# Substitutions in a minibinder against Nocardia Wag31

The target was the cell wall synthesis protein Wag31 from Nocardia, possibly a single domain of it: MFGVMTEDVRDTRFARTPAGHRGYDATEVDAFCERISAAFAGRAMLSAAQIRDHEFASAALGHSGYDRDQVDDYLDRACVKLEYARRGDAPHPGPEPLSPRDVQRLRFSAPPAGRDGYAATEVDTFLDVVATTLAHAGPTGLSSQDAKAIDFGPARPGLAAYYADEVDAFLDVVVRTLTEQEQAHTVS

The starting design was a 64-residue minibinder: DPIEAGLEFLAELAASGEPLTPEEIEAYLELMRLRARARGGLTTWERKFERRRARRSGSRSRRR

This is the structural model for those sequences.
Amino acid sequence: MFGVMTEDVRDTRFARTPAGHRGYDATEVDAFCERISAAFAGRAMLSAAQIRDHEFASAALGHSGYDRDQVDDYLDRACVKLEYARRGDAPHPGPEPLSPRDVQRLRFSAPPAGRDGYAATEVDTFLDVVATTLAHAGPTGLSSQDAKAIDFGPARPGLAAYYADEVDAFLDVVVRTLTEQEQAHTVS
Amino acid sequence: DPIEAGLEFLAELAASGEPLTPEEIEAYLELMRLRARARGGLTTWERKFERRRARRSGSRSRRR
């Protein structure tokens, strides 16, 4: 009778929260991740905006949920990569590291009413910096520390702004990509 | 403001279609660092956790 009484680990993507801490409801997260996978395969209609705006319930009392930060990080990557798939680029299974071509094809939405935006000119300059850095595959240009230190300003009145949530998701992907490249160069 | 003028100049260069040189990239990153220090607050990277936390912390599902 002393068999396994623990919840099955069905997906190692996300850590479970400790007892007494609330995470996102695991069933809802699993279902939404399946929708995201279907969207990458072209079998579901799911936009990056819908991913950003989705609200997960907290896990029920007495149940463990998924770590909120890990789920949020996955969703940020999915938003960026789904916009690539929308442009007709070859689909990938789930979020993948950025390439220079991904950066060159990336488009950001204007912020919805009442939402924050970053100056489009500053973000566009940053995109050029990222694409150049990734294209040379070396230490020239942007480091992961530089990406973490970036602080985009608001657009001036009358000038274009990009939706801050989309840019933030992109910045996460940039930081992860650069970190992985830096680790590859430092491993002997 | 010399920092903002520098950033505007670099944005114009980037918009011209020419790739930024390594020197121009370093200047961009340095100006962005200087502005972030002068503002003294959270960076864009750090602020995303605050915005996401504010929108997703502990809320009930709004769909019924």

The site combined nonpolar target residues, including F126, V129, L142, I150, F152 and L171, with acidic ones such as E122, D146, D151, D168 and D172. The binder met it mainly through helices 2 and 3 and the loop between them. All structures and binding outcomes here were computed, not measured. Each variant was made from the best design so far and compared with it.

## Helices 1 and 2

For the L10I variant, the predicted strength of binding persisted. Binder position 10, in helix 1, only grazed target T125 as either leucine or isoleucine. Elsewhere, binder R39 gained a hydrogen bond to the backbone of target D151, without evident benefit. The starting design was retained.

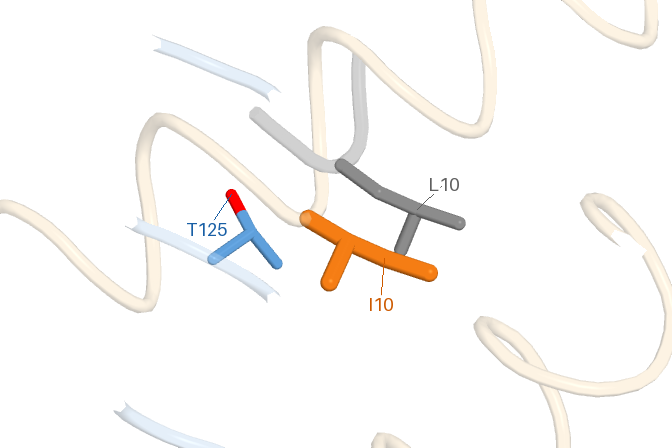
L10I beside target T125, with the old side chain in gray, the new one in orange and target residues in blue. Dashes in these pictures mark polar contacts in a single prediction; a bond that most other predictions lack is treated as absent in the text.

The predicted effect of L29Q on binding was negative. In binder helix 2, L29 lay against target L142 and D146. Glutamine kept these contacts and added hydrogen bonds to D146 and the backbone of target G141, while binder I25 lost touch with target V129. The new bonds may not have repaid the cost of taking an amide out of water and into a partly nonpolar patch. Leucine stayed.

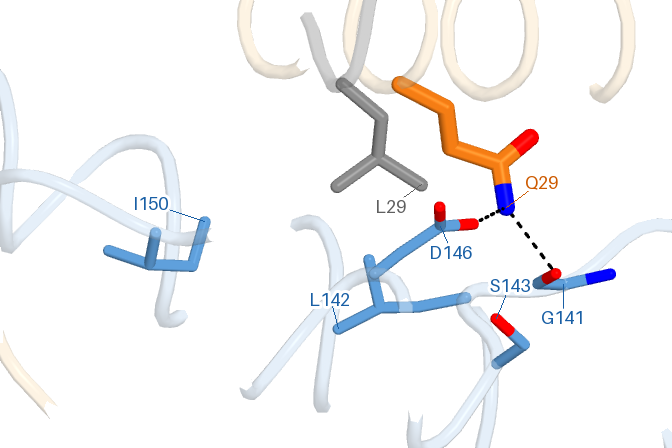
L29Q with target G141, L142, S143, D146 and I150.

When A11R+Y28F was applied, predicted binding went down sharply, and no reliable pose emerged. Binder A11, in helix 1, had sat just within reach of target T121 and T125. Y28, in helix 2, had rested on target T125, F126 and V129 and hydrogen-bonded to the backbone of E122. Phenylalanine lacks the hydroxyl for that bond, and arginine may have been too bulky, but the two effects could not be separated. The pair was discarded.

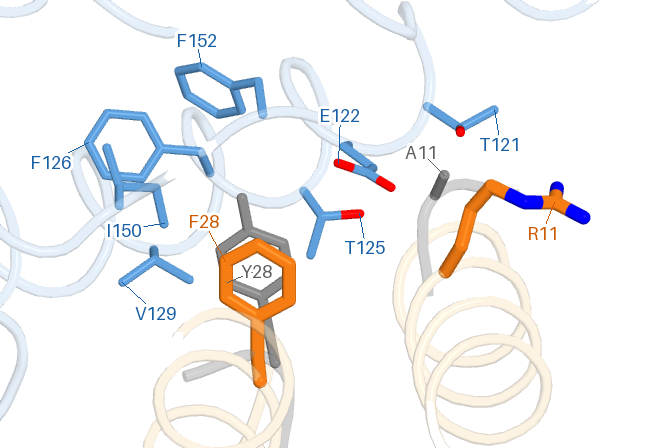
A11R+Y28F with target T121, E122, T125, F126 and V129.

For the L10V variant, computed binding held steady. The smaller valine brushed target T125 as leucine had, suggesting that this marginal position was indifferent among branched nonpolar side chains. It was not adopted.

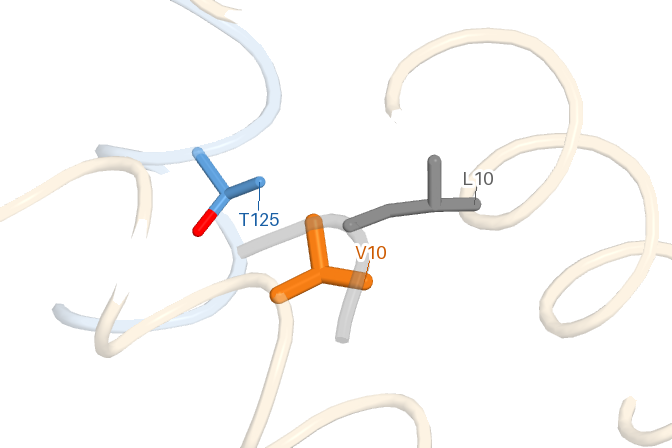
L10V beside target T125.

The modelled effect of E8Q on binding was neutral. Binder E8, in helix 1, had formed a salt bridge with target R156, whereas glutamine found no lasting partner. The bridge apparently contributed little, as is common for charge pairs exposed to water. The starting design remained the best so far.

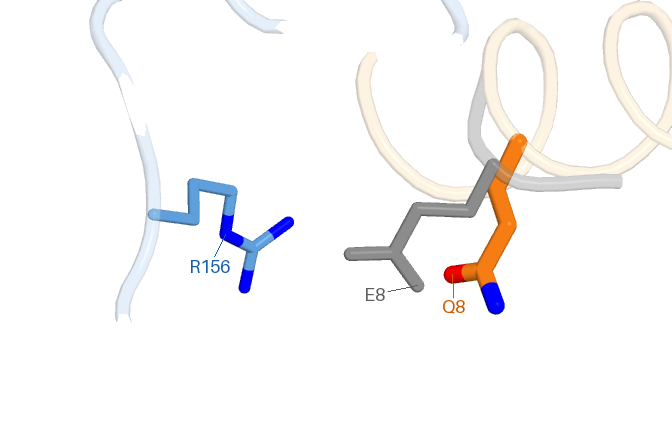
E8Q beside target R156.

## Helix 3, the tail and the face of helix 2

With W45Y applied, predicted binding went up. In binder helix 3, tryptophan had contacted target K148, L171, D172 and V175, and tyrosine kept all but D172. The smaller ring may have fitted the nonpolar surface better without crowding the acid. W45Y was carried forward.

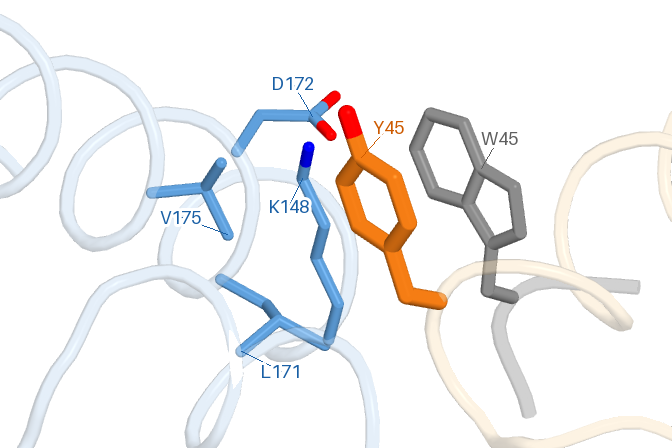
W45Y with target K148, L171, D172 and V175.

For the L29M variant, the predicted strength of binding shrank. Methionine preserved leucine's contacts with target L142 and D146 and also reached I150, so the contacts did not explain the decline. One possibility was the cost of ordering a more flexible side chain. Leucine was kept.

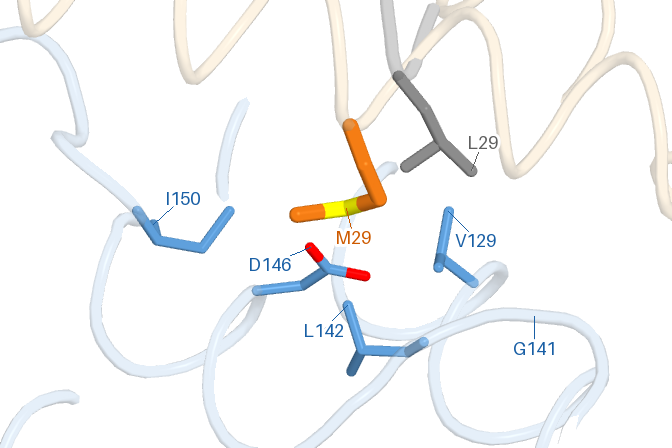
L29M with target V129, G141, L142, D146 and I150.

The computed effect of R60Q on binding was neutral. Neither residue at this position in the binder's tail held on to the target. Binder R52 and R56 lost their salt bridges to target D76 and D72, respectively, which suggested that those pairings were dispensable. The substitution was set aside.

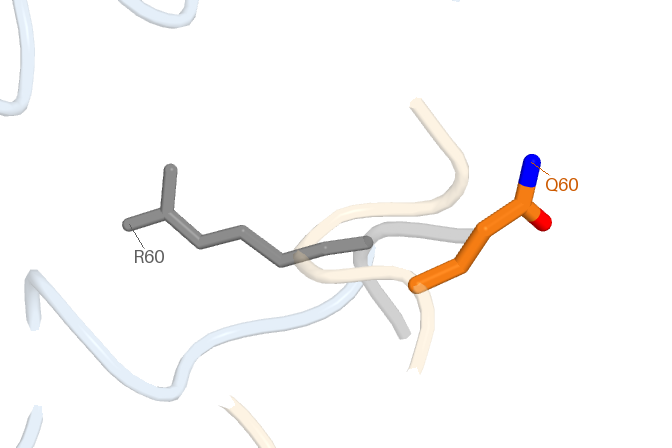
R60Q, with the old binder laid onto the new pose and no target residue near enough to draw.

When Y28L+R64E was applied, predicted binding went down. Leucine at binder position 28 only skimmed target T125 and V129, giving up tyrosine's packing on F126 and its bond to the E122 backbone. Binder M32 also lost target F152, although R35 gained a salt bridge to target D151. Since tail position 64 made no stable contact before or after, the missing tyrosine was the likelier cause. Neither substitution was kept.

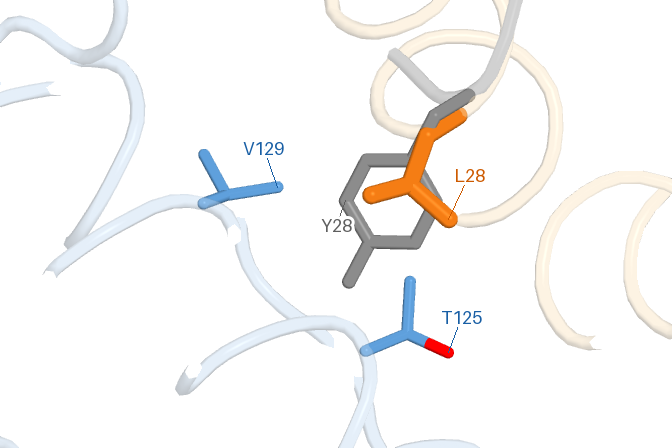
Y28L with target T125 and V129, the old binder laid onto the new pose.

For the F49M+R51W variant, the predicted strength of binding grew. In binder helix 3, F49 had no regular partner, and methionine just reached target D172. R51 gave up its salt bridge with target D168, and tryptophan only grazed the target's R52. Elsewhere, binder M32 gained packing on target E122, while T44 lost a hydrogen bond to the backbone of target I150. These shifts did not clearly explain the gain or assign it to either substitution. Both entered the best design so far.

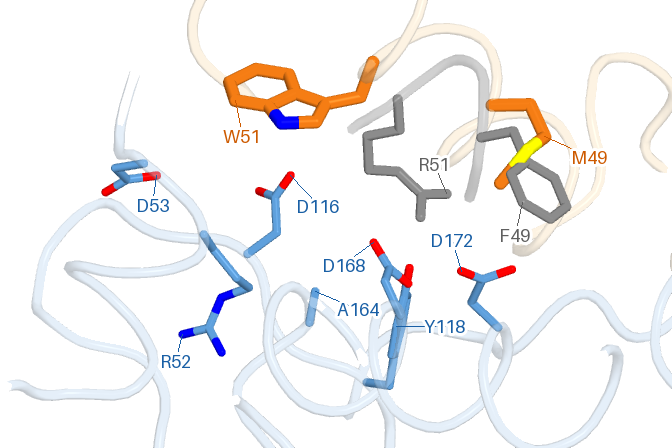
F49M+R51W with target R52, D53, D116, Y118, A164, D168 and D172.

The predicted effect of L29F+R33H on binding was strongly negative. Phenylalanine in binder helix 2 extended leucine's contacts to target F126, V129 and I150, but binder A14, I25 and Y28 each lost some packing, as though the ring had wedged them away. Histidine also gave up the salt bridge from R33 to target D146 and scarcely reached A149. Crowding, the lost charge or both could have been responsible, and the pair was dropped.

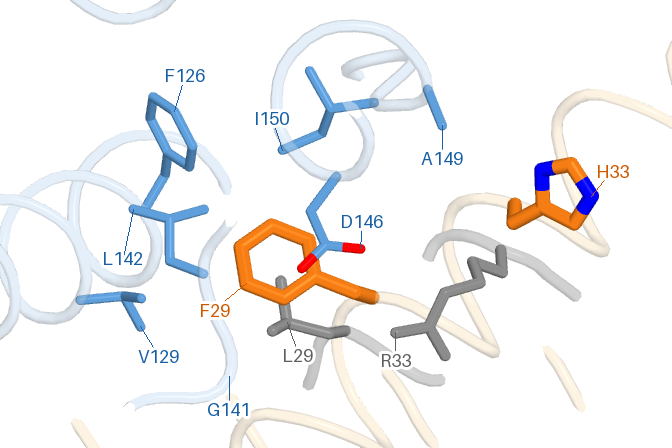
L29F+R33H with target F126, V129, L142, D146, A149 and I150.

## The connecting loop and its flanking helices

With T43S+R56L applied, modelled binding went down. In the binder's connecting loop, serine kept threonine's hydrogen bond to the backbone of target K148 and its packing on A149. In helix 3, leucine stayed against target R68 but lost arginine's salt bridges to D69 and D72. Binder M32 also left target E122. This variant alone could not show which substitution mattered, and neither was retained.

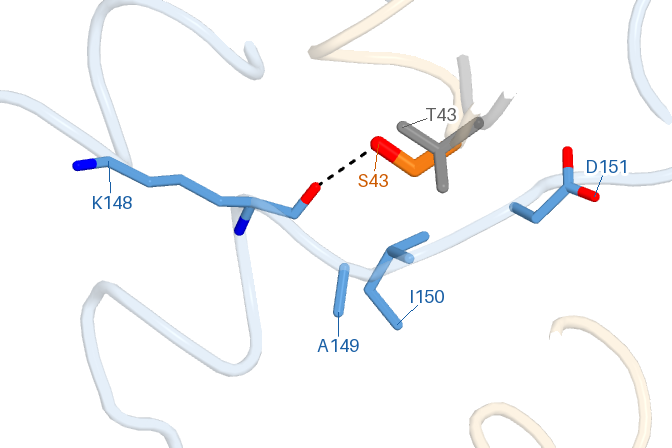
T43S with target K148, A149, I150 and D151.

For the T43S variant on its own, the predicted strength of binding also shrank, so R56L was not needed for a decline. The contacts with target K148 and A149 again survived, and binder M32 again left target E122. New tail contacts, including a salt bridge from binder R60 to target E28, did not compensate. Threonine's methyl group may have steadied the loop, although the contacts did not establish this. Threonine stayed.

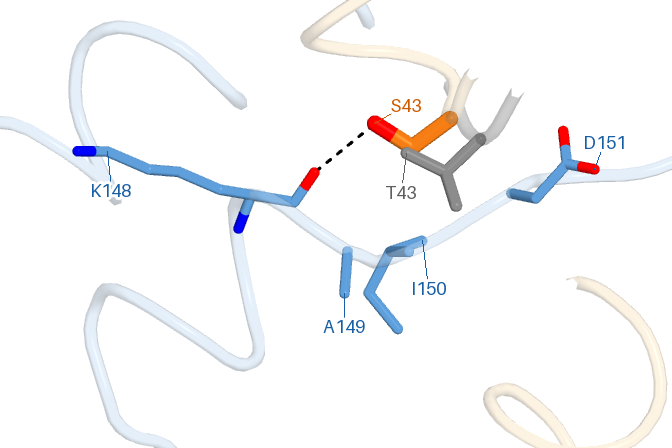
T43S as a single substitution, with target K148, A149, I150 and D151.

The predicted effect of L29I+L42N on binding was neutral. Isoleucine lay against target L142 and D146 just as leucine had, and binder loop position 42 remained at the fringe of target D151. Alongside the glutamine, methionine and phenylalanine variants, this suggested that position 29 suited a compact, branched, nonpolar side chain. The best design so far was unchanged.

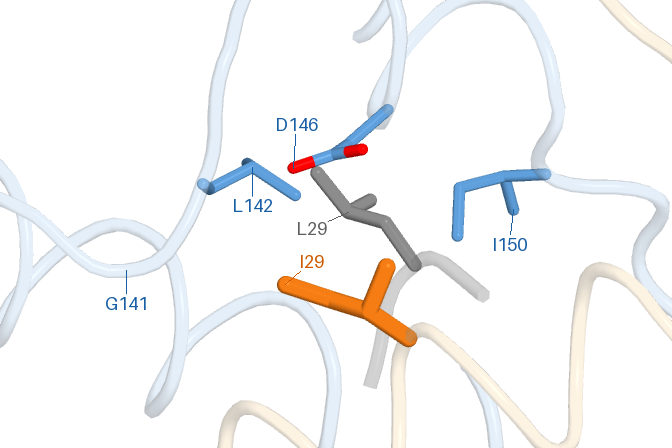
L29I with target G141, L142, D146 and I150.

When A36V+R52E was applied, computed binding went down. Valine in binder helix 2 pressed on target D151, which alanine had only approached, and binder R39 lost its hydrogen bond to that residue's backbone. In helix 3, R52 had formed salt bridges with target D73, D76 and D172, despite lying near R176; glutamate made no stable contact. Crowding at D151 and an acid facing acids were both plausible causes. The pair was rejected.

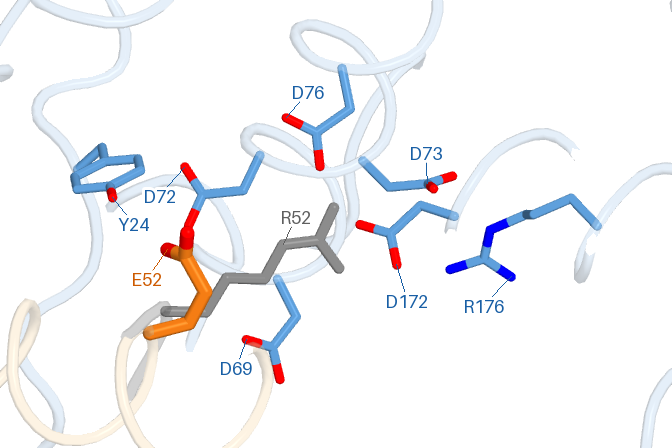
R52E with target Y24, D69, D72, D73, D76, D172 and R176.

## Helix 3 and the chain ends

For the K48H+R56E variant, the predicted strength of binding grew. In binder helix 3, histidine gave up lysine's salt bridge to target D76 but packed against D172 as well as D168. Glutamate at position 56 lost all of arginine's contacts with target R68, D69 and D72. Binder A11 settled on target T121, and Y45 on L171. Better seating on the main site may have outweighed the outlying salt bridges, though neither substitution could be credited alone. Both were carried forward.

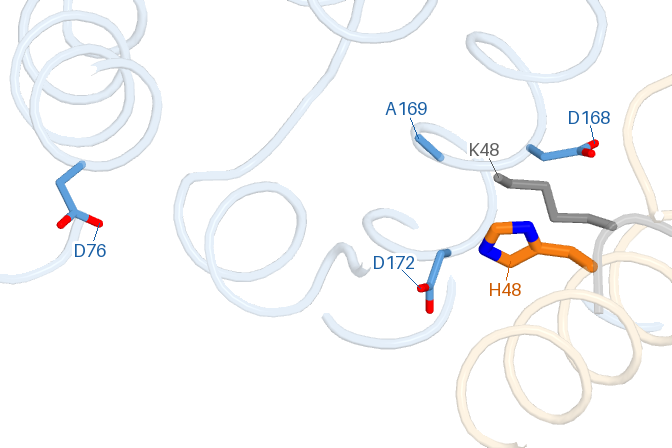
K48H with target D76, D168, A169 and D172.

The modelled effect of E4D+Y45H on binding was strongly negative, and the pose shifted. In binder helix 1, E4 had sat near the like charge of target E122, while aspartate had no steady contact. Histidine at position 45 left target K148, L171 and V175 and hydrogen-bonded to R77 instead. Binder R39 and T43 also lost their hydrogen bonds to the target backbone. The smaller, more polar ring probably failed to anchor helix 3, although a role for E4D could not be excluded. Both were discarded.

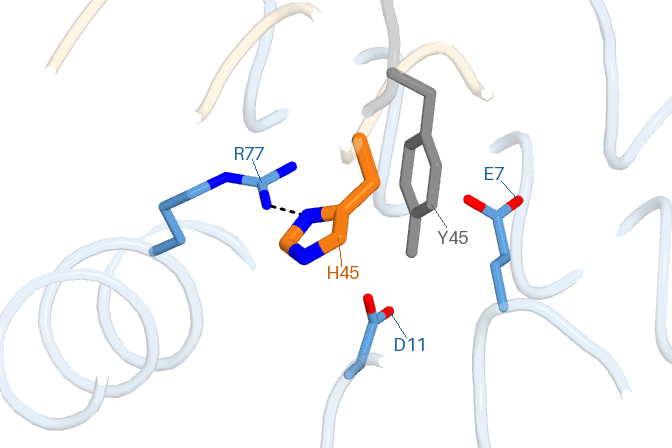
Y45H with target E7, D11 and R77, the old binder laid onto the new pose.

With S59T+S61P applied, predicted binding stayed flat. Neither tail position engaged the target consistently before or after, in keeping with a tolerant segment. Binder R63 gained contact with target D165 and M32 lost target F152, with no clear net effect. The pair was not adopted.

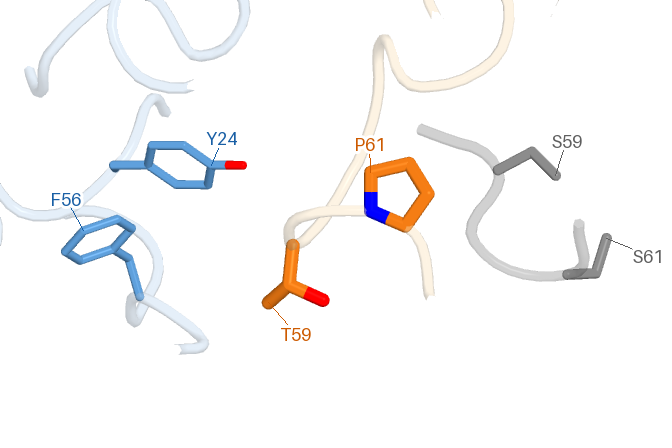
S59T+S61P with target Y24 and F56, the old binder laid onto the new pose.

## The whole interface

The best design overall carried W45Y+K48H+F49M+R51W+R56E, all in helix 3. Its interface was modelled with confidence, and it was predicted to bind far better than the starting design.

Its sequence was: DPIEAGLEFLAELAASGEPLTPEEIEAYLELMRLRARARGGLTTYERHMEWRRARESGSRSRRR

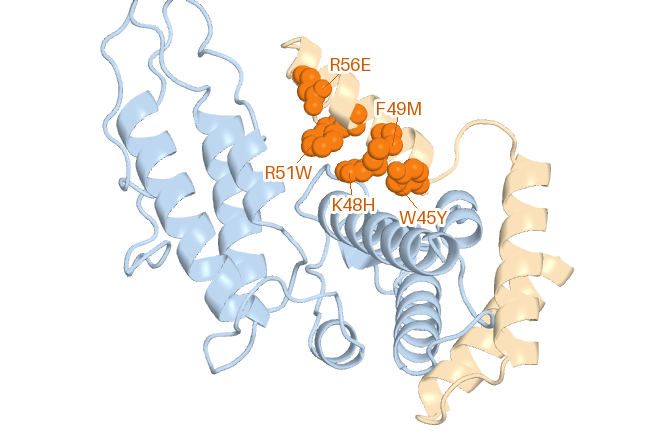
The final complex, with the target in pale blue, the binder in pale orange and side chains that differ from the start as orange spheres.

On binder helix 2, the predictions favored tyrosine at 28, with its ring on target T125, F126 and V129 and a hydrogen bond to the E122 backbone, and leucine or isoleucine at 29 against target L142. Binder I25 and M32 extended this nonpolar face, and R33, R35, R39 and R47 paired with target D146, E122 and D151, though none was tested alone.

Around the loop and helix 3, the predictions favored threonine at 43, beside the unvaried T44 that bonded to the target backbone at I150 and F152. They preferred tyrosine at 45, on target K148, L171 and V175, and supported H48, M49, W51 and E56 only in the pairs tested. Binder R52 supplied a positive charge beside target D172.

The predictions argued against glutamine or methionine at 29 and serine at 43. With less certainty, because the substitutions came in pairs, they disfavored replacing Y28 or R33, adding bulk at 11, 29 or 36, and placing histidine at 45 or an acid at 52. Positions 8 and 10 and the tail tolerated change. Overall, they favored well-fitted side chains on the central site over additional contacts or outlying salt bridges.